Client: Which surface of the target does this minibinder cover?

Consultant: It covers a patch of loops, rich in aromatic side chains, on the F-box protein PP2-B10 from lamiids. The sequence may represent just one domain of that protein.

Client: Here is the target: MVSARELVISWGDTPHYWAWSSNPDSRFSEVANLRFVCWLDMRGKIETRLLSERTKYVAYLVFKLAGGYYGLETANAFVRFIDCESNDEAEERASVVSLSVQGPDENQSKRRVDGWMEIEMGNFFNNAGEDGDVEARLMEIRRLLAKGGLIVQGMEFRPE

And here is the starting binder, 63 residues long: NMEPLKEKLKKFSEEELRKILLGPEKERRKIVEKLLREEGIEPTPEAIQELRYIAWEVLKEKQ

Modelled complex:
């Protein structure tokens, strides 16, 4: 898993936008707590040359919701090979995701055995690592609604 | 320094604060940029987000 500290988080170093704390349920020393942003943008990177050959991988955001969370009903997520596809191209095909807990028919997130939630961000196929590094990105930068209450452990890349 | 802007925003109604925080982005940006320029603050991305944060805090205090 790429920990929250290893992610590139816009405004991540401004304490009244993002706060960093320990969480006893996290396998990492710190998690990222969203206090307030309008511009939500998080990126995690992984090197595919160290991954299994001819294998499909799925990227997940691993998160919790604080009480009183807001503005998390809609975001965009994608996975891209950094050297093969621009951010603009990937954004055009991005999945719409909801981080809020809603009724079962609209609920994209799953509860993990460790008590964290996860949501699929996208997938990619690794042939032999020749396509370079992969970026998973979750963002809401178009409507810029005020957002808060997201708690991020990290991004997990799993073989399928 | 955002303190003069915070004092201005405290005088806004809830409806006026919601126009800064909700609605079409182009219209919200115009309001925020006007407020920043009136105080001599360059409307950088940092200043825009900070003013929206202050507006959010003020709106919460009125509710």
């Amino acid at each position: 898993m790429v920990s929250a500290r290893e992610l590139v988080i816009s405004w991540g170093d401004t304490p009244h936008y993002w706060a960093w704390s320990s969480n006893p349920d996290s396998r990492f020393s710190e998690v990222a707590n969203l206090r307030f942003v309008c511009w939500l943008d998080m990126r995690g990177k992984i090197e595919t040359r160290l991954l299994s050959e001819r294998t499909k991988y799925v990227a997940y955001l691993v998160f919790k919701l604080a009480g009183g969370y807001y503005g998390l009903e809609t975001a965009n997520a994608f996975v891209r090979f950094i050297d093969c596809e621009s951010n603009d191209e990937a954004e055009e095909r991005a999945s719409v995701v909801s981080l809020s807990v809603q009724g079962p028919d609209e609920n994209q997130s799953k509860r993990r055995v460790d008590g964290w939630m996860e949501i699929e961000m996208g997938n990619f196929f690794n042939n032999a690592g020749e396509d370079g590094d992969v970026e998973a990105r979750l963002m809401e930068i178009r409507r810029l609604l005020a957002k808060g209450g997201l708690i991020v452990q990290g991004m997990e890349f799993r073989p399928e | 320094n955002m303190e003069p802007l915070k004092e201005k925003l405290k005088k806004f109604s809830e409806e006026e604060l919601r126009k800064i925080l909700l609605g079409p982005e182009k219209e919200r940006r115009k309001i925020v940029e006007k407020l920043l320029r009136e105080e001599g603050i360059e409307p950088t991305p940092e200043a825009i987000q900070e003013l929206r944060y202050i507006a959010w805090e003020v709106l919460k205090e009125k509710q």

How do they meet?

Consultant: The binder's fourth helix supplies most of the interface. Its Gln49 lies against target Trp11, Tyr17 and Val37 and hydrogen-bonds to the backbone of Cys38 and Trp39. Further along, binder Tyr53 and Trp56 both meet target Phe36. From the third helix, binder Glu25 and Arg28 reach target Leu144. All structures and binding outcomes here are computed, not measured.

Client: What happens to binding when the binder carries Glu25→Trp, Gln49→Leu and Tyr53→Ile?

Consultant: Binding probably deteriorates relative to the starting design, our first reference. The variant cannot be placed reliably, so its contacts are unknown. Leucine cannot make the side-chain hydrogen bonds of binder Gln49, which may contribute.

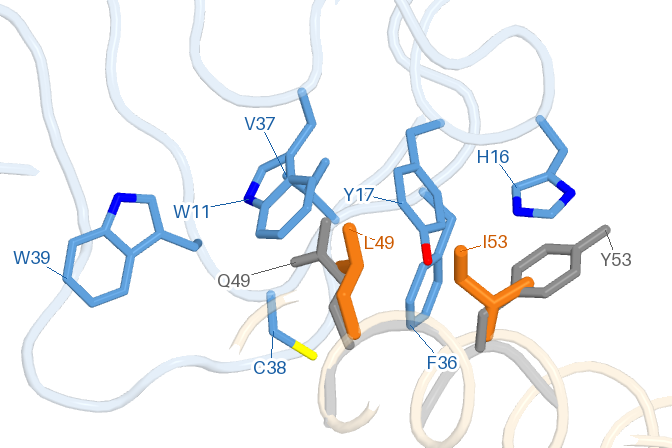
Gln49→Leu and Tyr53→Ile are laid onto the earlier pose near target Tyr17, Phe36 and Cys38, with old side chains gray, new ones orange and target residues blue. In every panel, a dashed line is a polar contact in that particular model; the text counts only contacts that most of the models share.

Client: Is binding preserved, improved or reduced following Glu50→Trp, Arg52→Pro and Tyr53→Glu?

Consultant: Reduced, in the prediction, with no dependable pose. In the reference, binder Glu50 hydrogen-bonds to target His16 and Tyr17, and binder Tyr53 rests against both. Those interactions are at risk, and proline may also distort the helix.

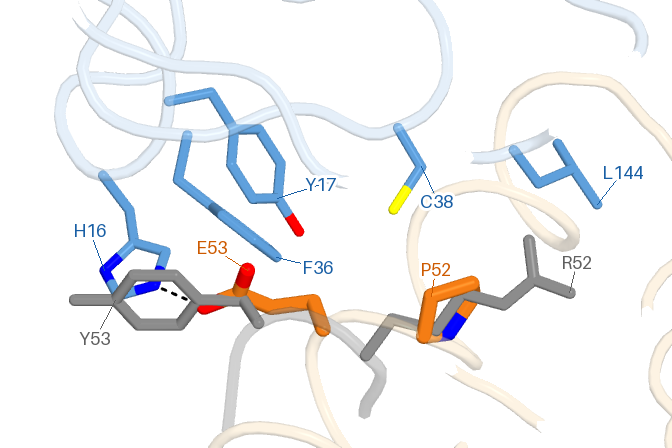
Tyr53→Glu and Arg52→Pro are shown with target His16, Tyr17, Phe36 and Cys38.

Client: Does the variant with Glu25→Gln, Glu46→Phe and Gln49→His lose or gain affinity?

Consultant: Neither gain nor loss is predicted, so the reference stays. Binder His49 keeps the bond to the target's Cys38 backbone and adds one to Tyr17, which binder Phe46 also touches. However, the bond to target Trp39 disappears, and binder Gln25 only grazes target Leu144. Gains and losses may cancel.

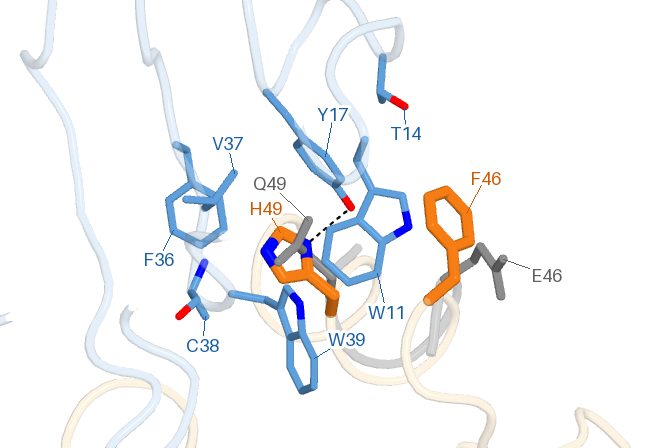
Gln49→His and Glu46→Phe appear beside target Trp11, Tyr17 and Cys38.

Client: How does binding respond to Leu22→Thr, Pro24→Asn and Val58→Ile?

Consultant: It probably improves greatly, and this variant becomes the reference. The contacts don't explain so large a gain. Binder Leu22 only brushes target Leu145, and none of the new residues holds a steady contact, although binder Arg52 now reaches target Phe36. The changes at 22 and 24, both in a binder loop, might let the helices settle differently.

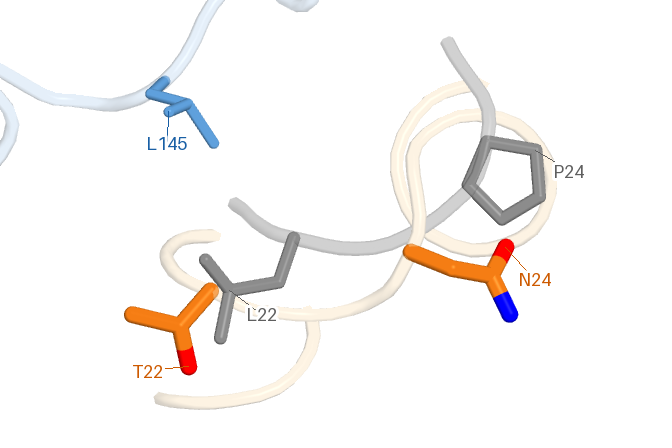
Leu22→Thr and Pro24→Asn are drawn with target Leu145.

Client: Do Asn24→Ser, Val32→Ile and Arg52→Met preserve, improve or reduce binding?

Consultant: They are predicted to improve it, and all three carry forward. Binder Met52 keeps arginine's contacts with target Phe36 and Cys38, and trades a hydrogen bond to the Leu144 backbone for packing against that residue. Binder Ile48 and, faintly, Ile32 also meet that leucine, though binder Leu21 leaves target Phe36. A better hydrophobic cluster is plausible, but no single change can take the credit.

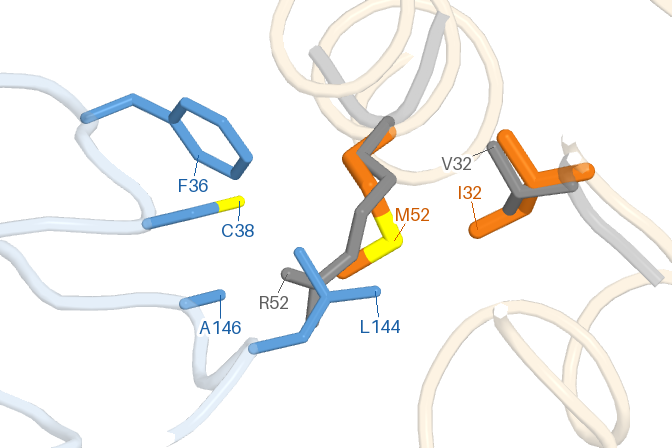
Arg52→Met and Val32→Ile are shown near target Phe36, Cys38 and Leu144.

Client: Is affinity lost or gained with Glu25→Ala, Arg29→Met and Ile48→Thr?

Consultant: Predicted affinity falls sharply. Binder Ala25 loses glutamate's packing and hydrogen bond with target Leu144, and binder Thr48 no longer reaches that leucine. Binder Met29 touches it much as arginine does. A looser hold on this target loop is the likely cost.

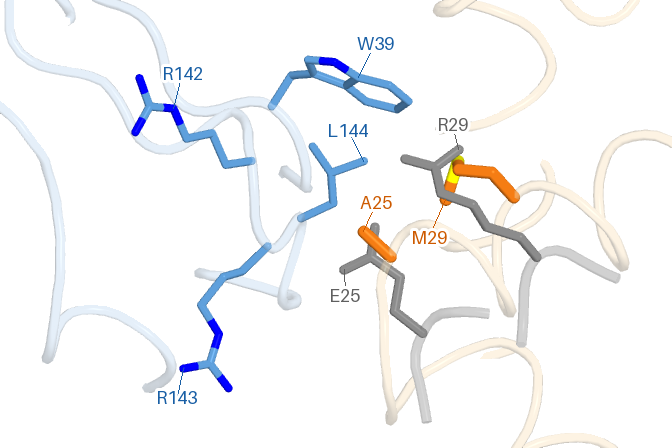
Glu25→Ala and Arg29→Met appear with target Arg142, Arg143 and Leu144.

Client: What happens with Glu46→Tyr, Gln49→Arg and Trp56→Phe?

Consultant: Binding probably deteriorates badly, and no trustworthy pose emerges. Binder Gln49 normally fits among target Trp11, Tyr17, Val37 and Trp39, where a longer, charged arginine may be hard to accommodate. This variant cannot separate the three effects.

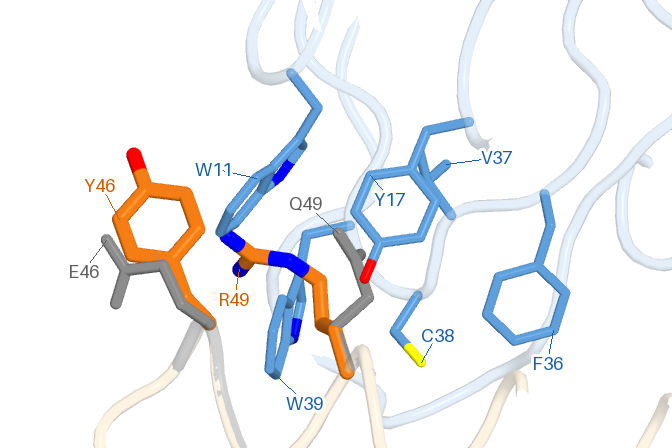
Gln49→Arg and Glu46→Tyr are laid onto the earlier pose beside target Trp11, Tyr17 and Trp39.

Client: Is binding preserved, improved or reduced by Pro45→Trp alone?

Consultant: Reduced, according to the model. The tryptophan keeps proline's contact with target Trp39 and adds Leu144, but binder Ile48 and Gln49 stop packing against Trp39. The large ring seems to displace its neighbours.

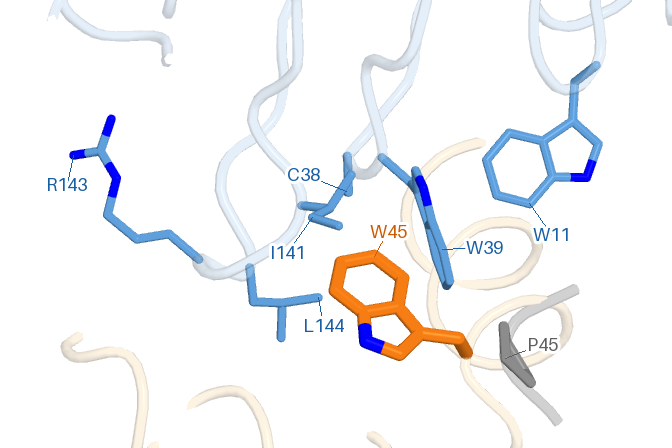
Pro45→Trp is shown with target Trp11, Trp39 and Leu144.

Client: Does affinity rise or fall with Glu50→Phe, Tyr53→Asn and Trp56→Met?

Consultant: It is expected to fall steeply, and the binder's placement is uncertain. The changes remove the carboxylate facing target His16 and Tyr17, along with two rings that meet target Phe36. Together that may strip too much from the fourth helix.

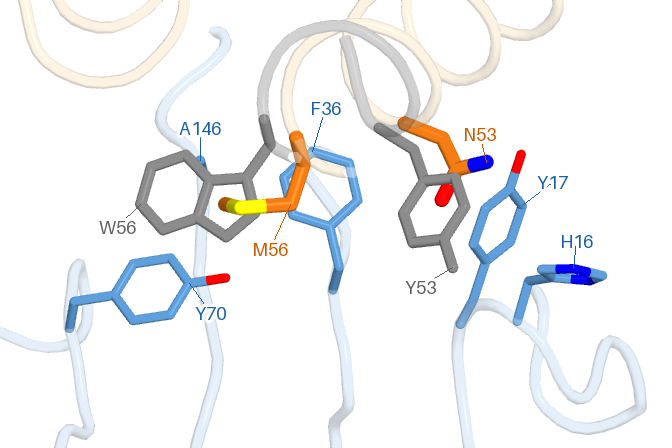
Tyr53→Asn and Trp56→Met are drawn near target His16, Phe36 and Tyr70.

Client: What does Glu46→Tyr do to binding by itself?

Consultant: Binding probably deteriorates. Either side chain lies against target Trp11, so the contacts offer no explanation. The ring finds no additional partner.

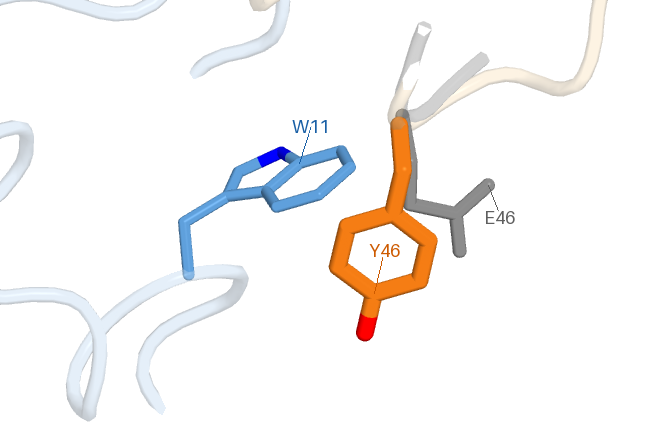
Glu46→Tyr appears beside target Trp11.

Client: Is binding maintained, strengthened or weakened after Glu25→Pro, Arg28→Phe and Tyr53→Gln?

Consultant: Greatly weakened, the model suggests, without a reliable pose. Binder Glu25 and Arg28 both hydrogen-bond to the target's Leu144 backbone, which neither new side chain can do. With the binder's Tyr53 ring also gone, both contacting helices may suffer.

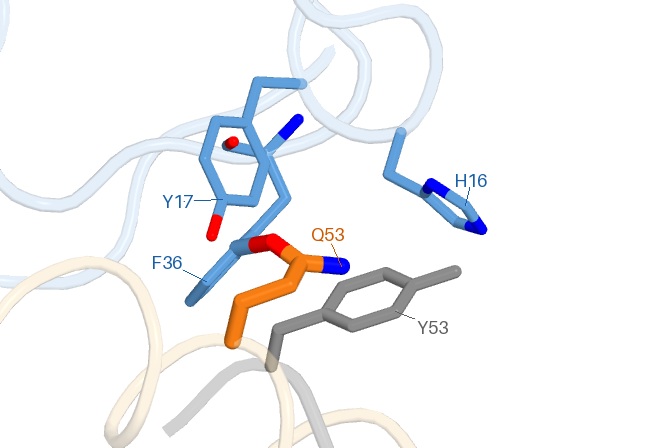
Tyr53→Gln is shown with target His16, Tyr17 and Phe36.

Client: Does the variant with Glu14→Val, Arg28→Phe and Met52→Phe lose or gain affinity?

Consultant: It loses a great deal of predicted affinity. Binder Phe52 keeps methionine's partners and adds target Ala146, but binder Phe28 merely touches target Leu144, without arginine's hydrogen bond. Binder Glu50 also loses some of its bonding to target His16 and Tyr17, while position 14 has no steady contact either way. Extra packing apparently fails to repay the lost polar interactions.

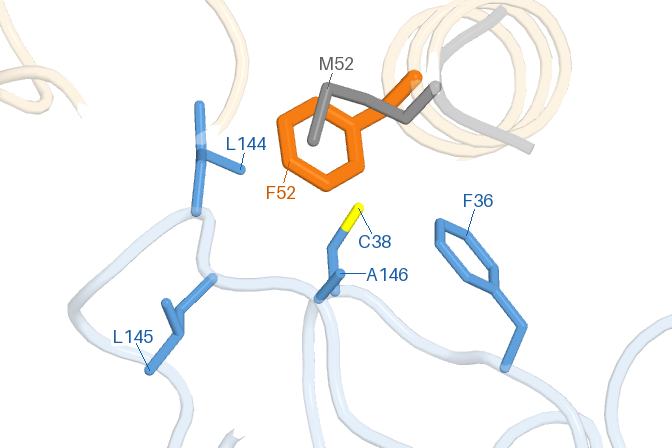
Met52→Phe is drawn among target Phe36, Cys38, Leu144 and Ala146.

Client: What happens to binding with only Trp56→Phe?

Consultant: It probably improves, and this becomes the reference. Phenylalanine stays against target Phe36 and Tyr70 while giving up Ala146. The smaller ring may fit that aromatic pair more comfortably, though no new contact accounts for the gain. The earlier setback involving this change therefore more likely comes from Glu46→Tyr, Gln49→Arg or the combination.

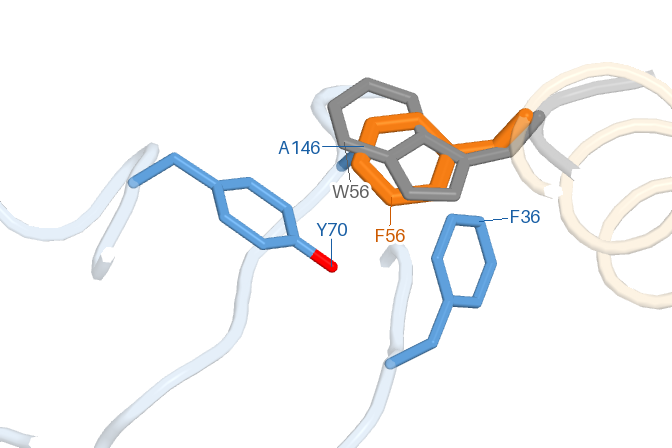
Trp56→Phe appears with target Phe36, Tyr70 and Ala146.

Client: Is binding preserved, improved or reduced following Ile32→Ala, Met52→Arg and Tyr53→Trp?

Consultant: Much reduced in the prediction, with the pose unresolved. Binder Met52 and, marginally, Ile32 offer hydrophobic surface to target Leu144, and their replacements probably offer less. Tryptophan may also be too bulky for the place binder Tyr53 occupies.

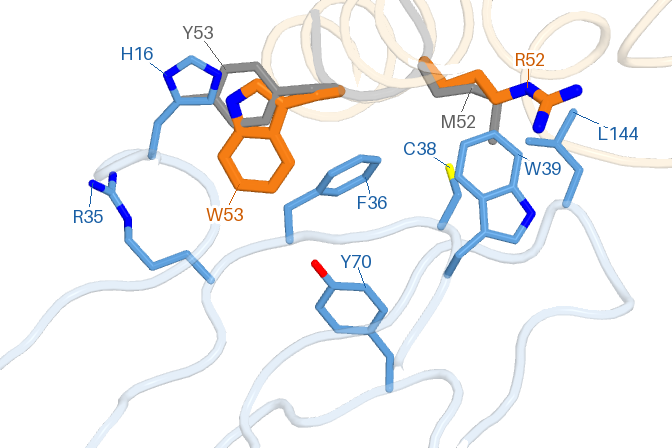
Tyr53→Trp and Met52→Arg are laid onto the earlier pose near target His16, Phe36 and Leu144.

Client: Does Gln49→Asn cost affinity or add it?

Consultant: It costs modelled affinity. Asparagine still bonds to the target's Cys38 backbone and adds a bond to Tyr17, but no longer packs against Val37 or Cys38. Binder Glu25 and Met52 also lose target Leu144. The same amide on a shorter side chain may shift the whole binder.

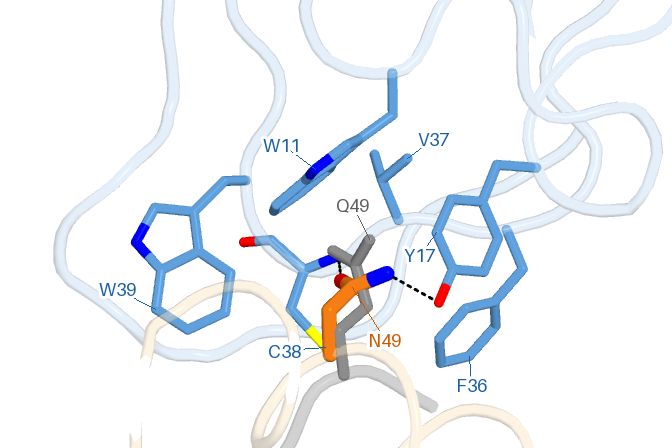
Gln49→Asn is shown among target Trp11, Tyr17, Val37 and Cys38.

Client: How does binding fare with Met52→Gln, Tyr53→Gln and Glu57→Arg?

Consultant: It probably deteriorates severely, and the new contacts cannot be read with confidence. Binder Met52 and Tyr53 both cover target Phe36, which polar glutamines would presumably do less well. Binder Glu57 has no steady target contact to lose.

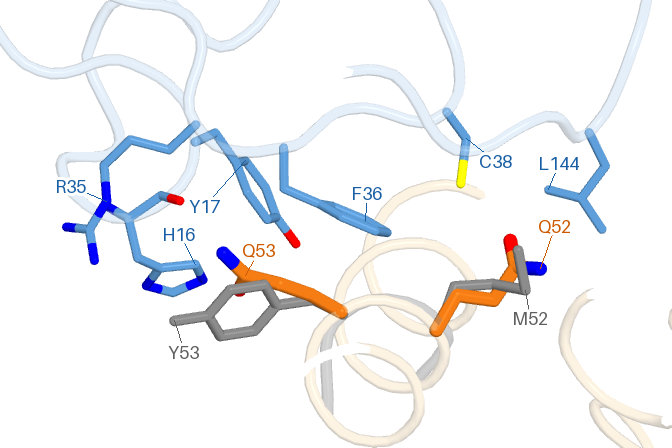
Tyr53→Gln and Met52→Gln are laid onto the earlier pose beside target Tyr17, Phe36 and Cys38.

Client: Do Arg28→Tyr, Glu50→Ser and Met52→Val leave binding level, better or worse?

Consultant: Far worse, by prediction. Binder Tyr28 only skims target Leu144, binder Ser50 makes none of glutamate's bonds to target His16 and Tyr17, and binder Val52 falls short of target Phe36. Any of these losses could contribute.

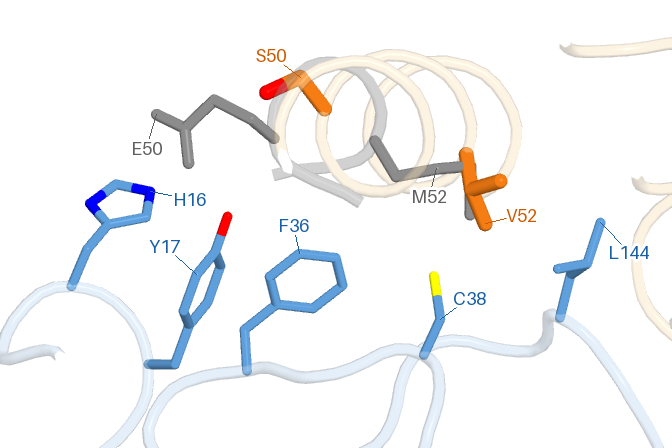
Met52→Val and Glu50→Ser are drawn with target His16, Tyr17, Phe36 and Leu144.

Client: Is affinity gained or lost with Glu15→Ser, Gln49→Ala and Tyr53→Gln?

Consultant: A large loss is expected, with no convincing pose. Binder Glu15 has no steady target partner, so suspicion falls on the other two changes. Alanine removes the amide that reaches the target's Cys38 backbone, and glutamine removes the ring facing target His16, Tyr17 and Phe36.

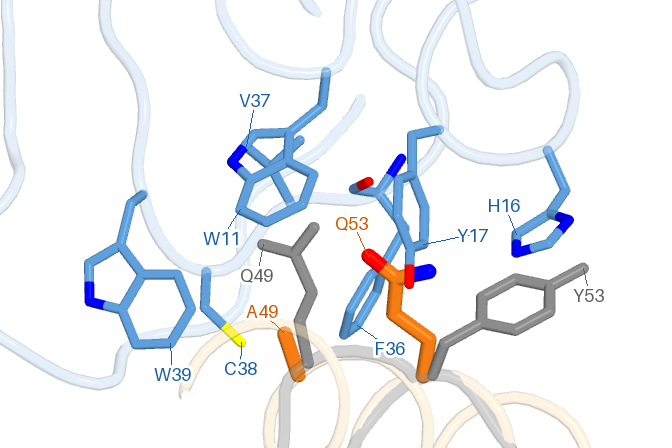
Tyr53→Gln and Gln49→Ala are laid onto the earlier pose near target His16, Tyr17, Phe36 and Cys38.

Client: Which design comes out best overall?

Consultant: The one carrying Leu22→Thr, Pro24→Ser (by way of asparagine), Val32→Ile, Arg52→Met, Trp56→Phe and Val58→Ile. It is predicted to bind far better than the start, and its interface is modelled with confidence.

Its sequence is: NMEPLKEKLKKFSEEELRKILTGSEKERRKIIEKLLREEGIEPTPEAIQELMYIAFEILKEKQ

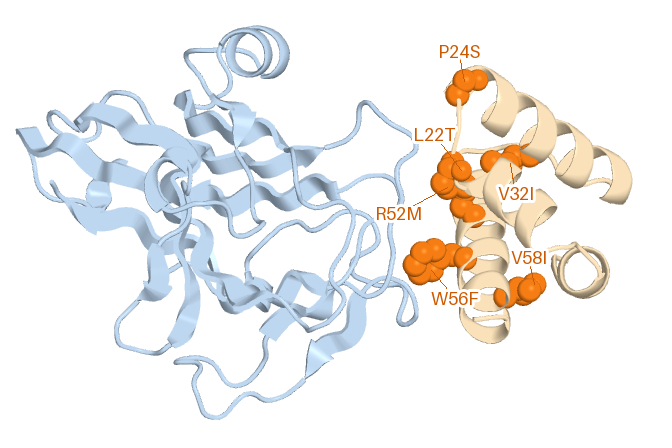
The whole final complex shows the target in pale blue and the binder in pale orange, with side chains that differ from the start as orange spheres.

Client: So what does this target want from a binder?

Consultant: The predictions favor a helix that pairs polar anchors with well-fitted hydrophobic groups. Binder position 49 suits a side chain that both packs against target Val37 and bonds to the Cys38 backbone. Glutamine does this, histidine is tolerated in one combination, and asparagine does worse. Binder Glu50 supplies hydrogen bonds to target His16 and Tyr17.

Around target Phe36, the favored binder residues are a flexible, nonpolar Met52 and the aromatic Tyr53 and Phe56. Phenylalanine beats tryptophan at 56 in a direct comparison. Every variant replacing Tyr53 lacks a reliable pose, although each carries other changes too. Target Leu144 appears best held by hydrogen bonds to its backbone from binder Glu25 and Arg28, with binder Ile48 and Met52 packed against it. The binder loop at 22 and 24 may matter despite making little contact.

The predictions argue against tryptophan at binder position 45, tyrosine at 46, shortening the polar anchors, and trading their hydrogen bonds for extra bulk.